User: Which surface does this antibody Fv cover on its target, a regulatory protein from an unclassified Caudoviricetes virus?
Target sequence: MPRLAKSKEDKQRQSLVDAIDLYMIGKIRSGADSRTAARSLGIPYSTLNKRRQNPGSFTLREIQFIANVLNVSVPSLLGEKD
Starting Fv: VH: QVQLQQSDAELVKPGASVKISCKASGYISTDSFMHWVKQKPEQGLEWIGYINLSNGDTKYNEKFKGKATLTADKSSSTAYMQLNSLTSEDSAVYFCKMGNDDYWGQGTTLTVSS VL: DIVMTQSQKFMSTSLGNRVSVTCKASQNIIYDLAWFQQKPGQSPKTLIYSITYRASGVPDRFTGSGSGTDFTLTINNVQSEDLAEYFCQQFENGPMTFGGGTKLEIK

Backbone model:
């Protein structure tokens, strides 16, 4: 059987992780520690790490809050056109 | 990039206090962390703490609580580190650094002489 | 505290070669691993932050890599001005901590 292309969910999950990582990198560039940076996304550092390893586990509340902190829409956070 | 200028070298006696300054110039973002780092000759580096220049928030290495006090003057973009109850163990070069995308300050040599 | 270990204190190479400086952390680092350079008699300068991101003005012959507890600064096409000491640094968790440094000599 031919190998299937990456799913829409896989692309959305990667978009979410990429956006979070970009934010974290920006905070680190300014001199913040990783725990402080994660807290500014509204999520404890250990929880963020668990979620990042399995992005389908983010709750709707977490996604909405992250989108608000990043000043983007939820569709944009997931790599979709508005 | 931010440029960092530190105050001059200090020679002090044990038991005294000293206040080292670090003035930032150039473009400074709204979220700017000024770190302080201790380097002894032929030894490693130790992080003392940081101060956020925009809001005054501080974080200290537990090893330096009570030894170091970090303050800032927001209007002049200057951070200060006060070191108290000096001993020969405090003799070192002290650097300020801002974030991870700039040069460190030039360093301030502190000599505590009996 | 996260202990940062640079097992090689000295390294020697020739102009144009590739050299790799290694750093091992006592705990996993996901985001905040940096490398900085200190030339004799000069102020330090950050080369790499967040494992792989070059700081402004750093030549692309400097690259950072690694994950988990094992990290590498690679210098391609070594130049004479790369004579310096190289340190790794973490600020992932606890106090910021530093490796012991690796001095690079150029024959």
């Amino acid at each position: 059987m031919p190998r299937l292309a990456k799913s829409k969910e896989d692309k959305q999950r990667q978009s979410l992780v990429d956006a979070i990582d970009l934010y974290m990198i920006g905070k680190i560039r300014s001199g913040a520690d990783s725990r402080t940076a994660a807290r500014s996304l509204g999520i404890p550092y250990s929880t963020l790490n668990k979620r990042r390893q399995n992005p389908g586990s983010f709750t709707l509340r977490e996604i909405q809050f992250i989108a608000n902190v990043l000043n983007v829409s939820v569709p944009s956070l997931l790599g979709e056109k508005d | 990039q931010v440029q960092l200028q530190q105050s001059d070298a200090e020679l002090v006696k044990p038991g005294a206090s000293v206040k080292i300054s670090c003035k930032a110039s150039g473009y400074i973002s709204t979220d700017s962390f000024m770190h302080w780092v201790k380097q002894k000759p032929e030894q490693g580096l130790e992080w003392i703490g940081y101060i956020n220049l925009s809001n005054g928030d501080t974080k200290y290495n537990e090893k330096f609580k009570g030894k170091a006090t970090l303050t800032a003057d927001k209007s002049s973009s200057t951070a200060y580190m006060q070191l108290n109850s000096l001993t020969s163990e405090d003799s070192a070069v002290y650097f300020c650094k801002m974030g991870n995308d700039d040069y460190w300050g030039q360093g301030t040599t502190l000599t505590v002489s009996s | 505290d996260i202990v940062m270990t640079q097992s090689q204190k000295f390294m020697s190479t020739s102009l144009g070669n590739r050299v790799s400086v290694t750093c091992k952390a006592s705990q996993n680092i996901i985001y905040d691993l940096a490398w900085f350079q200190q030339k004799p008699g000069q102020s330090p300068k950050t080369l790499i932050y967040s494992i792989t991101y070059r700081a402004s003005g750093v030549p692309d012959r400097f690259t950072g890599s690694g994950s988990g507890t094992d990290f590498t600064l690679t210098i391609n096409n070594v130049q004479s001005e790369d004579l310096a000491e190289y340190f790794c640094q973490q600020f992932e968790n606890g106090p910021m901590t530093f490796g012991g440094g690796t001095k690079l000599e150029i024959k």

Expert: It covers a helix running through target D21, I25, I28 and R29, the loop from G31 to D33, and helical residues beyond it, including S34, R35 and Y45. All structures here, and all verdicts on binding, are computed rather than measured. Numbering is sequential along each chain, and antibody residues are marked VH or VL. The baseline is the best design so far.

User: Categorise VL I30F: affinity-enhancing, reducing or neutral?

Expert: Strongly affinity-reducing, by prediction. In CDR-L1, VL I30 rests against target N49. Phenylalanine also reaches target Y45, and VL D32 gains hydrogen bonds to target S34 and Y45. However, VL Y31 loses its hold on target D21 and M24, so the bulkier ring may be displacing a valuable neighbour.

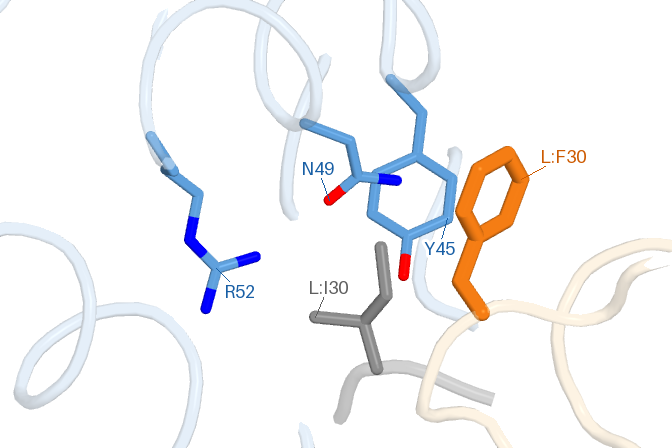
VL I30F near target Y45, N49 and R52, with the old side chain gray, the new one orange and target residues blue. Only one of the repeated predictions is pictured each time, with dashes for its possible hydrogen bonds; the text follows the consensus of the predictions, so the two can differ.

User: Up, down or flat: how does VH D57G with VL I30V and D32Q affect binding?

Expert: Sharply down in the prediction. VH D57 in CDR-H2 has no lasting target contact, while VL I30 and D32 meet target N49 and I28. The edited design cannot be placed reliably, so its contacts are unknown and no single edit can be blamed.

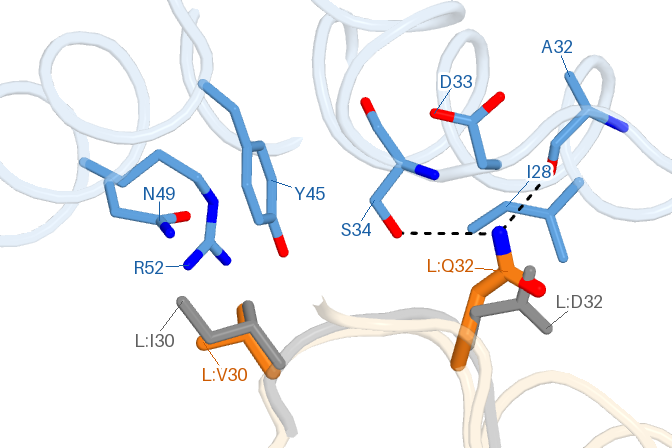
VL D32Q and I30V near target I28, S34, Y45 and N49.

User: Suppose we swap in VH S32R and D101G with VL Y49R. Is that an upgrade?

Expert: No, a predicted downgrade. Target R29 normally forms a salt bridge with VH D101 in CDR-H3 and lies against framework residue VL Y49. Glycine removes the bridge, and VL R49 brings a positive charge alongside, both plausibly unfavourable. VH N100 also loses its hydrogen bond to the target I28 backbone. VH position 32 only grazes target S30 either way.

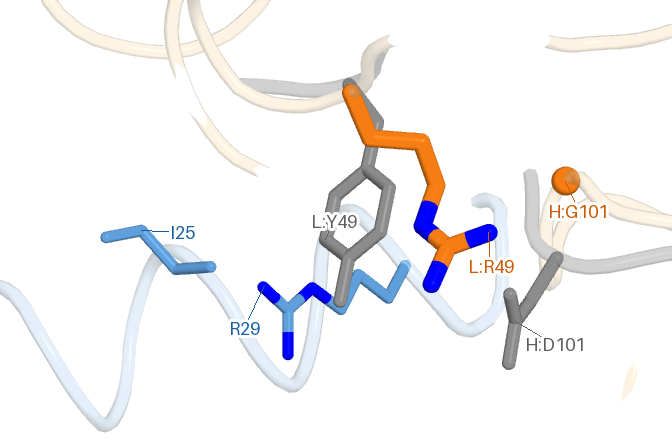
VL Y49R and VH D101G near target I25 and R29.

User: Does VH D31Y with VL I30E and D32Q do anything to binding?

Expert: Yes, it greatly weakens predicted binding. The Fv shifts position. VH residue 31 in CDR-H1 trades a salt bridge with target K27 for contact with target A19. VL E30 finds no consistent partner, and VL Q32 leaves target I28 to brush N68. CDR-H3 loses its links to the target I28 backbone and R29 side chain too. Which edit drives the shift is unclear.

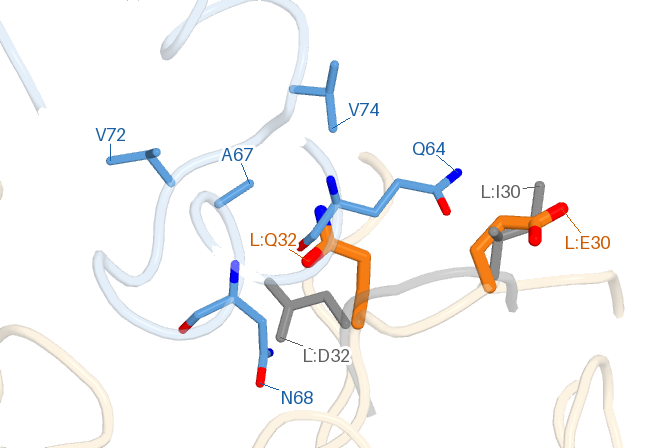
VL D32Q and I30E near target Q64, A67 and N68, with the old binder laid onto the new pose.

User: Is VL Y31N, S50Q and S56A better, worse or the same as the baseline?

Expert: Much worse, as modelled, with no dependable binding position. VL Y31 hydrogen-bonds to target D21 and R52 and covers M24 and I28. In CDR-L2, VL S50 meets target I25, and VL S56 skims target R29. Asparagine is probably too small to replace the ring, though the other edits may contribute.

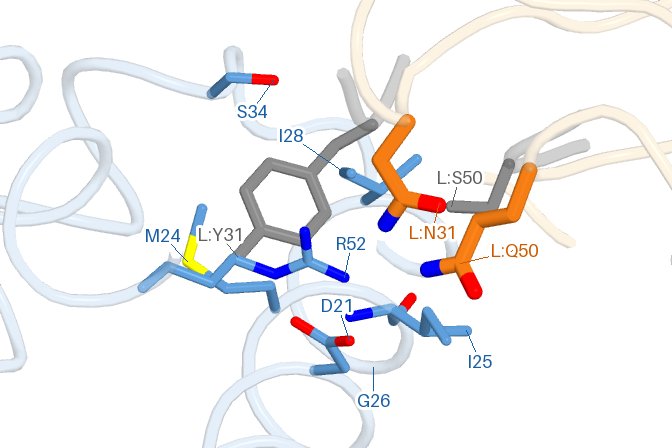
VL Y31N and S50Q near target D21, M24, I25 and I28, with the variant laid onto the earlier pose.

User: Does VL E92D bind less or more avidly than the baseline?

Expert: More avidly, by prediction, so it becomes the baseline. This CDR-L3 residue keeps its hydrogen bonds to target S34 and Y45 and still leans on Y45, though it packs less against S34. Aspartate offers the same carboxylate on a shorter arm, which may cost less flexibility to hold in place.

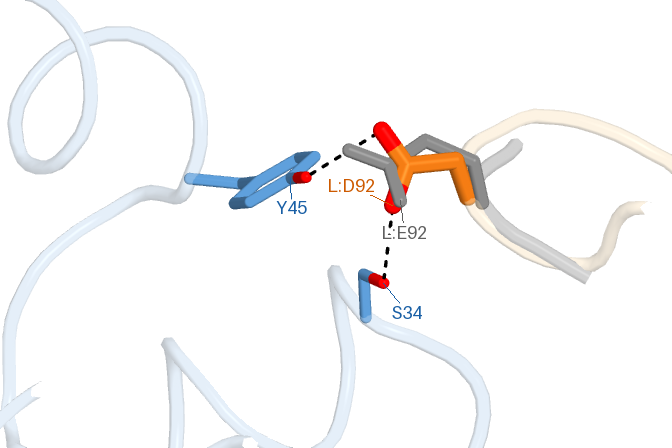
VL E92D beside target S34 and Y45.

User: How would you categorise VL Y53D?

Expert: Predicted to be strongly affinity-reducing. VL Y53 in CDR-L2 lies against target I25, and with aspartate the complex has no trustworthy arrangement. A short, charged side chain probably suits this hydrophobic spot poorly, since it is costly to shield from water.

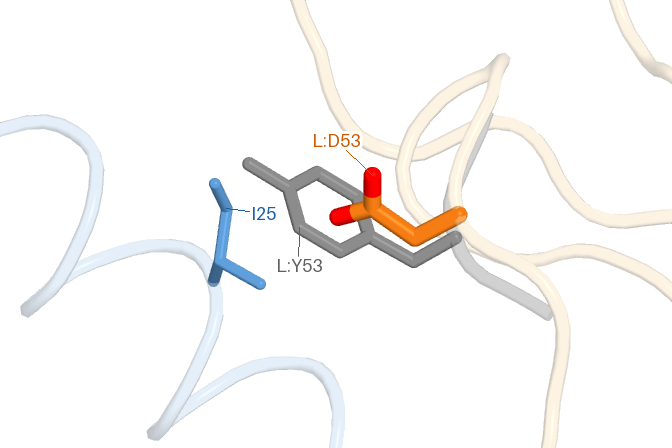
VL Y53D near target I25, with the variant laid onto the earlier pose.

User: Up, down or flat for VL D32Q alone?

Expert: Far down, as computed. Glutamine keeps the contact with target I28 and adds a hydrogen bond to the target A32 backbone. VH F33 gains contact with target S30, and VL D92 with target S34, while VH D101 packs less against target R29. These contacts do not explain so large a drop. The edit may also account for part of the earlier losses in designs containing it.

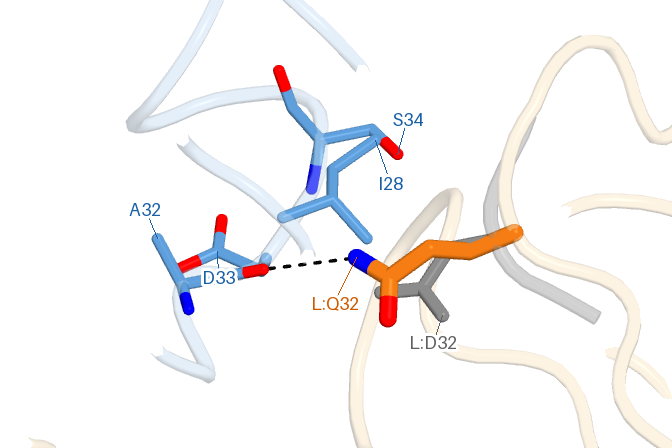
VL D32Q near target I28, A32, D33 and S34.

User: Would VL Y31F, D32G and Y53F together be an upgrade?

Expert: Yes, a predicted upgrade, and all three edits join the baseline. VL F31 gives up tyrosine's hydrogen bonds to target D21 and R52, but its ring nestles against both, as well as M24, I28 and Y45. VL G32 has only faint contact with target I28 and S34, and VL F53 stays against target I25. Removing polar groups near hydrophobic residues may help, but no edit can be credited separately.

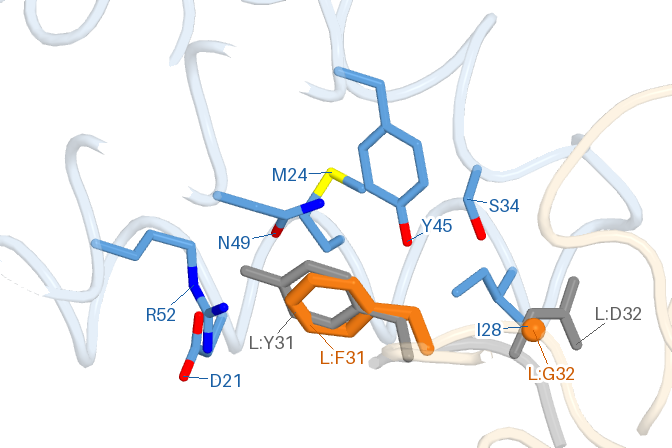
VL Y31F and D32G near target D21, M24, I28, Y45 and R52.

User: Do VH D31Y and F33T with VL D92N change binding at all?

Expert: Yes, they weaken it greatly in the prediction, leaving the Fv's placement uncertain. The edits remove the charge paired with target K27, the ring covering target G31 and A32, and the carboxylate bonded to target S34 and Y45. Any of these could matter.

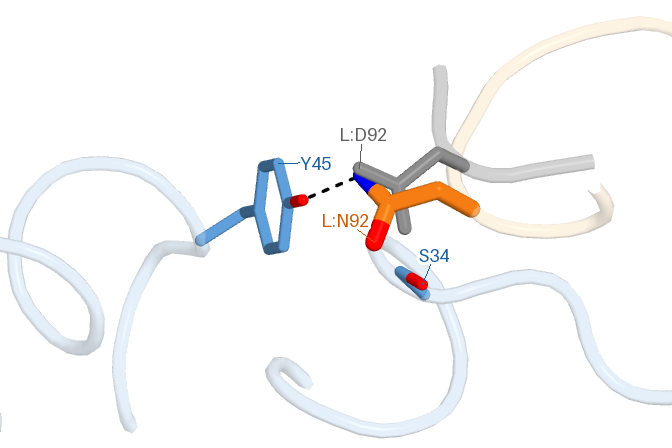
VL D92N near target S34 and Y45.

User: Better, worse or the same with VH D101N plus VL S50T and D92N?

Expert: Predicted to be far worse, again without a reliable complex. Asparagine resembles aspartate in shape but lacks its charge, so VH N101 cannot form a salt bridge with target R29, and VL N92 may be a poorer partner for target S34 and Y45. VL T50 adds a methyl group near target I25. Their effects cannot be separated.

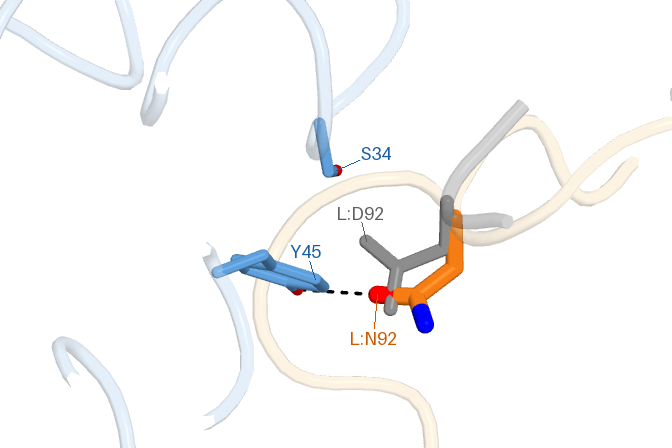
VL D92N beside target S34 and Y45.

User: Does VL F91H, D92V and N93D bind less or more avidly?

Expert: Less avidly, as modelled. VL H91 keeps backbone bonding to target S34 but loses phenylalanine's contact with A32 and D33. VL V92 still touches target Y45 but can hydrogen-bond only through its backbone. VL D93 turns a hydrogen bond with target R35 into a salt bridge, yet sits near negatively charged target D33. VH Y50 gains bonds to target D33 and T36, while VL F31 loses target I28 and Y45. The losses apparently outweigh the gains.

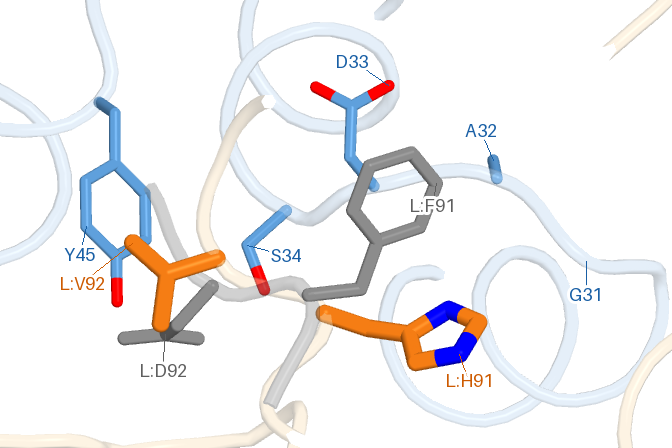
VL F91H and D92V near target A32, D33, S34 and Y45.

User: Which category fits VL F53I?

Expert: Roughly affinity-neutral, by prediction, so the baseline stays. Isoleucine makes only glancing contact with target I25, where phenylalanine sits snugly. Close packing here seems to add little.

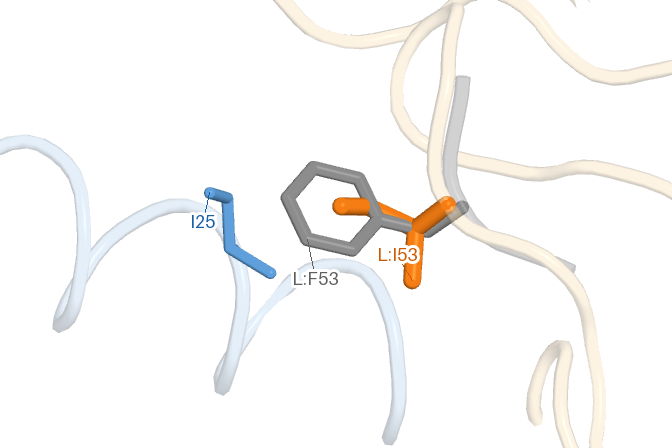
VL F53I beside target I25.

User: Up, down or flat for VH F33Y?

Expert: Essentially flat in the prediction, and it is not carried forward. Tyrosine still covers target G31 and A32 and adds packing and a backbone hydrogen bond with target S30, while VH N100 settles against target R29. The shared ring probably does the useful work.

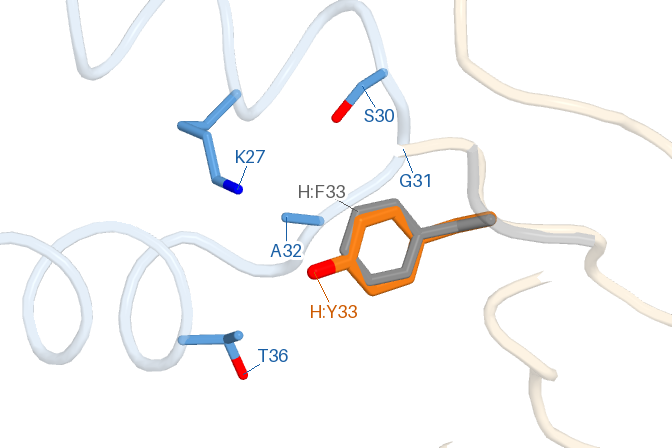
VH F33Y near target S30, G31 and A32.

User: Suppose we swap in VL F53Q. Is that an upgrade?

Expert: No, more of a wash, as computed, and the baseline stands. Glutamine also lies against target I25, and VH N100 gains contact with target R29. Since a neutral polar residue is tolerated, aspartate's trouble here probably comes from its charge or short reach.

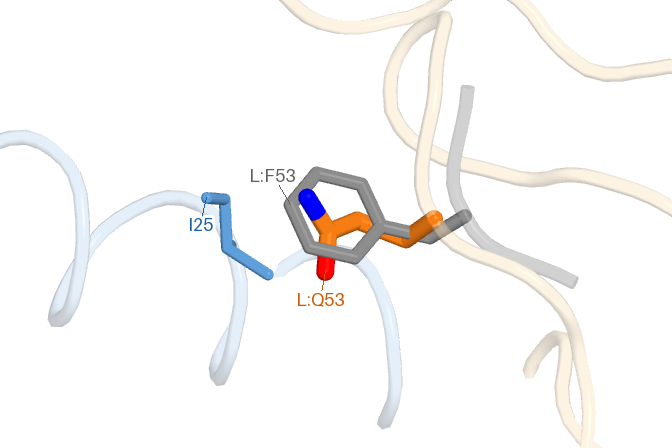
VL F53Q beside target I25.

User: Which design is best overall, and what does this target want?

Expert: The best carries VL Y31F, D32G, Y53F and E92D. It is predicted to bind far better than the start, with a confidently modelled interface.
Its sequence is: VH: QVQLQQSDAELVKPGASVKISCKASGYISTDSFMHWVKQKPEQGLEWIGYINLSNGDTKYNEKFKGKATLTADKSSSTAYMQLNSLTSEDSAVYFCKMGNDDYWGQGTTLTVSS VL: DIVMTQSQKFMSTSLGNRVSVTCKASQNIIFGLAWFQQKPGQSPKTLIYSITFRASGVPDRFTGSGSGTDFTLTINNVQSEDLAEYFCQQFDNGPMTFGGGTKLEIK

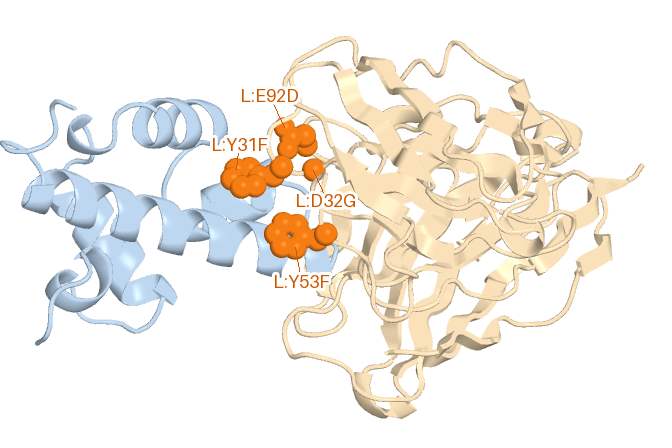
The whole final complex, with the target pale blue, the binder pale orange and side chains that differ from the start as orange spheres.

The predictions favor an aromatic ring at VL 31 over target M24, I28 and Y45, with isoleucine rather than phenylalanine at VL 30. Glycine at VL 32 suits the best combination, while glutamine is one to avoid. At VL 92, aspartate is preferred to glutamate for bonding to target S34 and Y45.

They also favor keeping acids at VH 31 and 101 opposite target K27 and R29, phenylalanine at VL 91 against target A32 and D33, and no added positive charge at VL 49, though that evidence comes only from combined edits. VH 33 accepts phenylalanine or tyrosine over target G31 and A32. VL 53 accepts varied uncharged side chains beside target I25, but aspartate there is best avoided.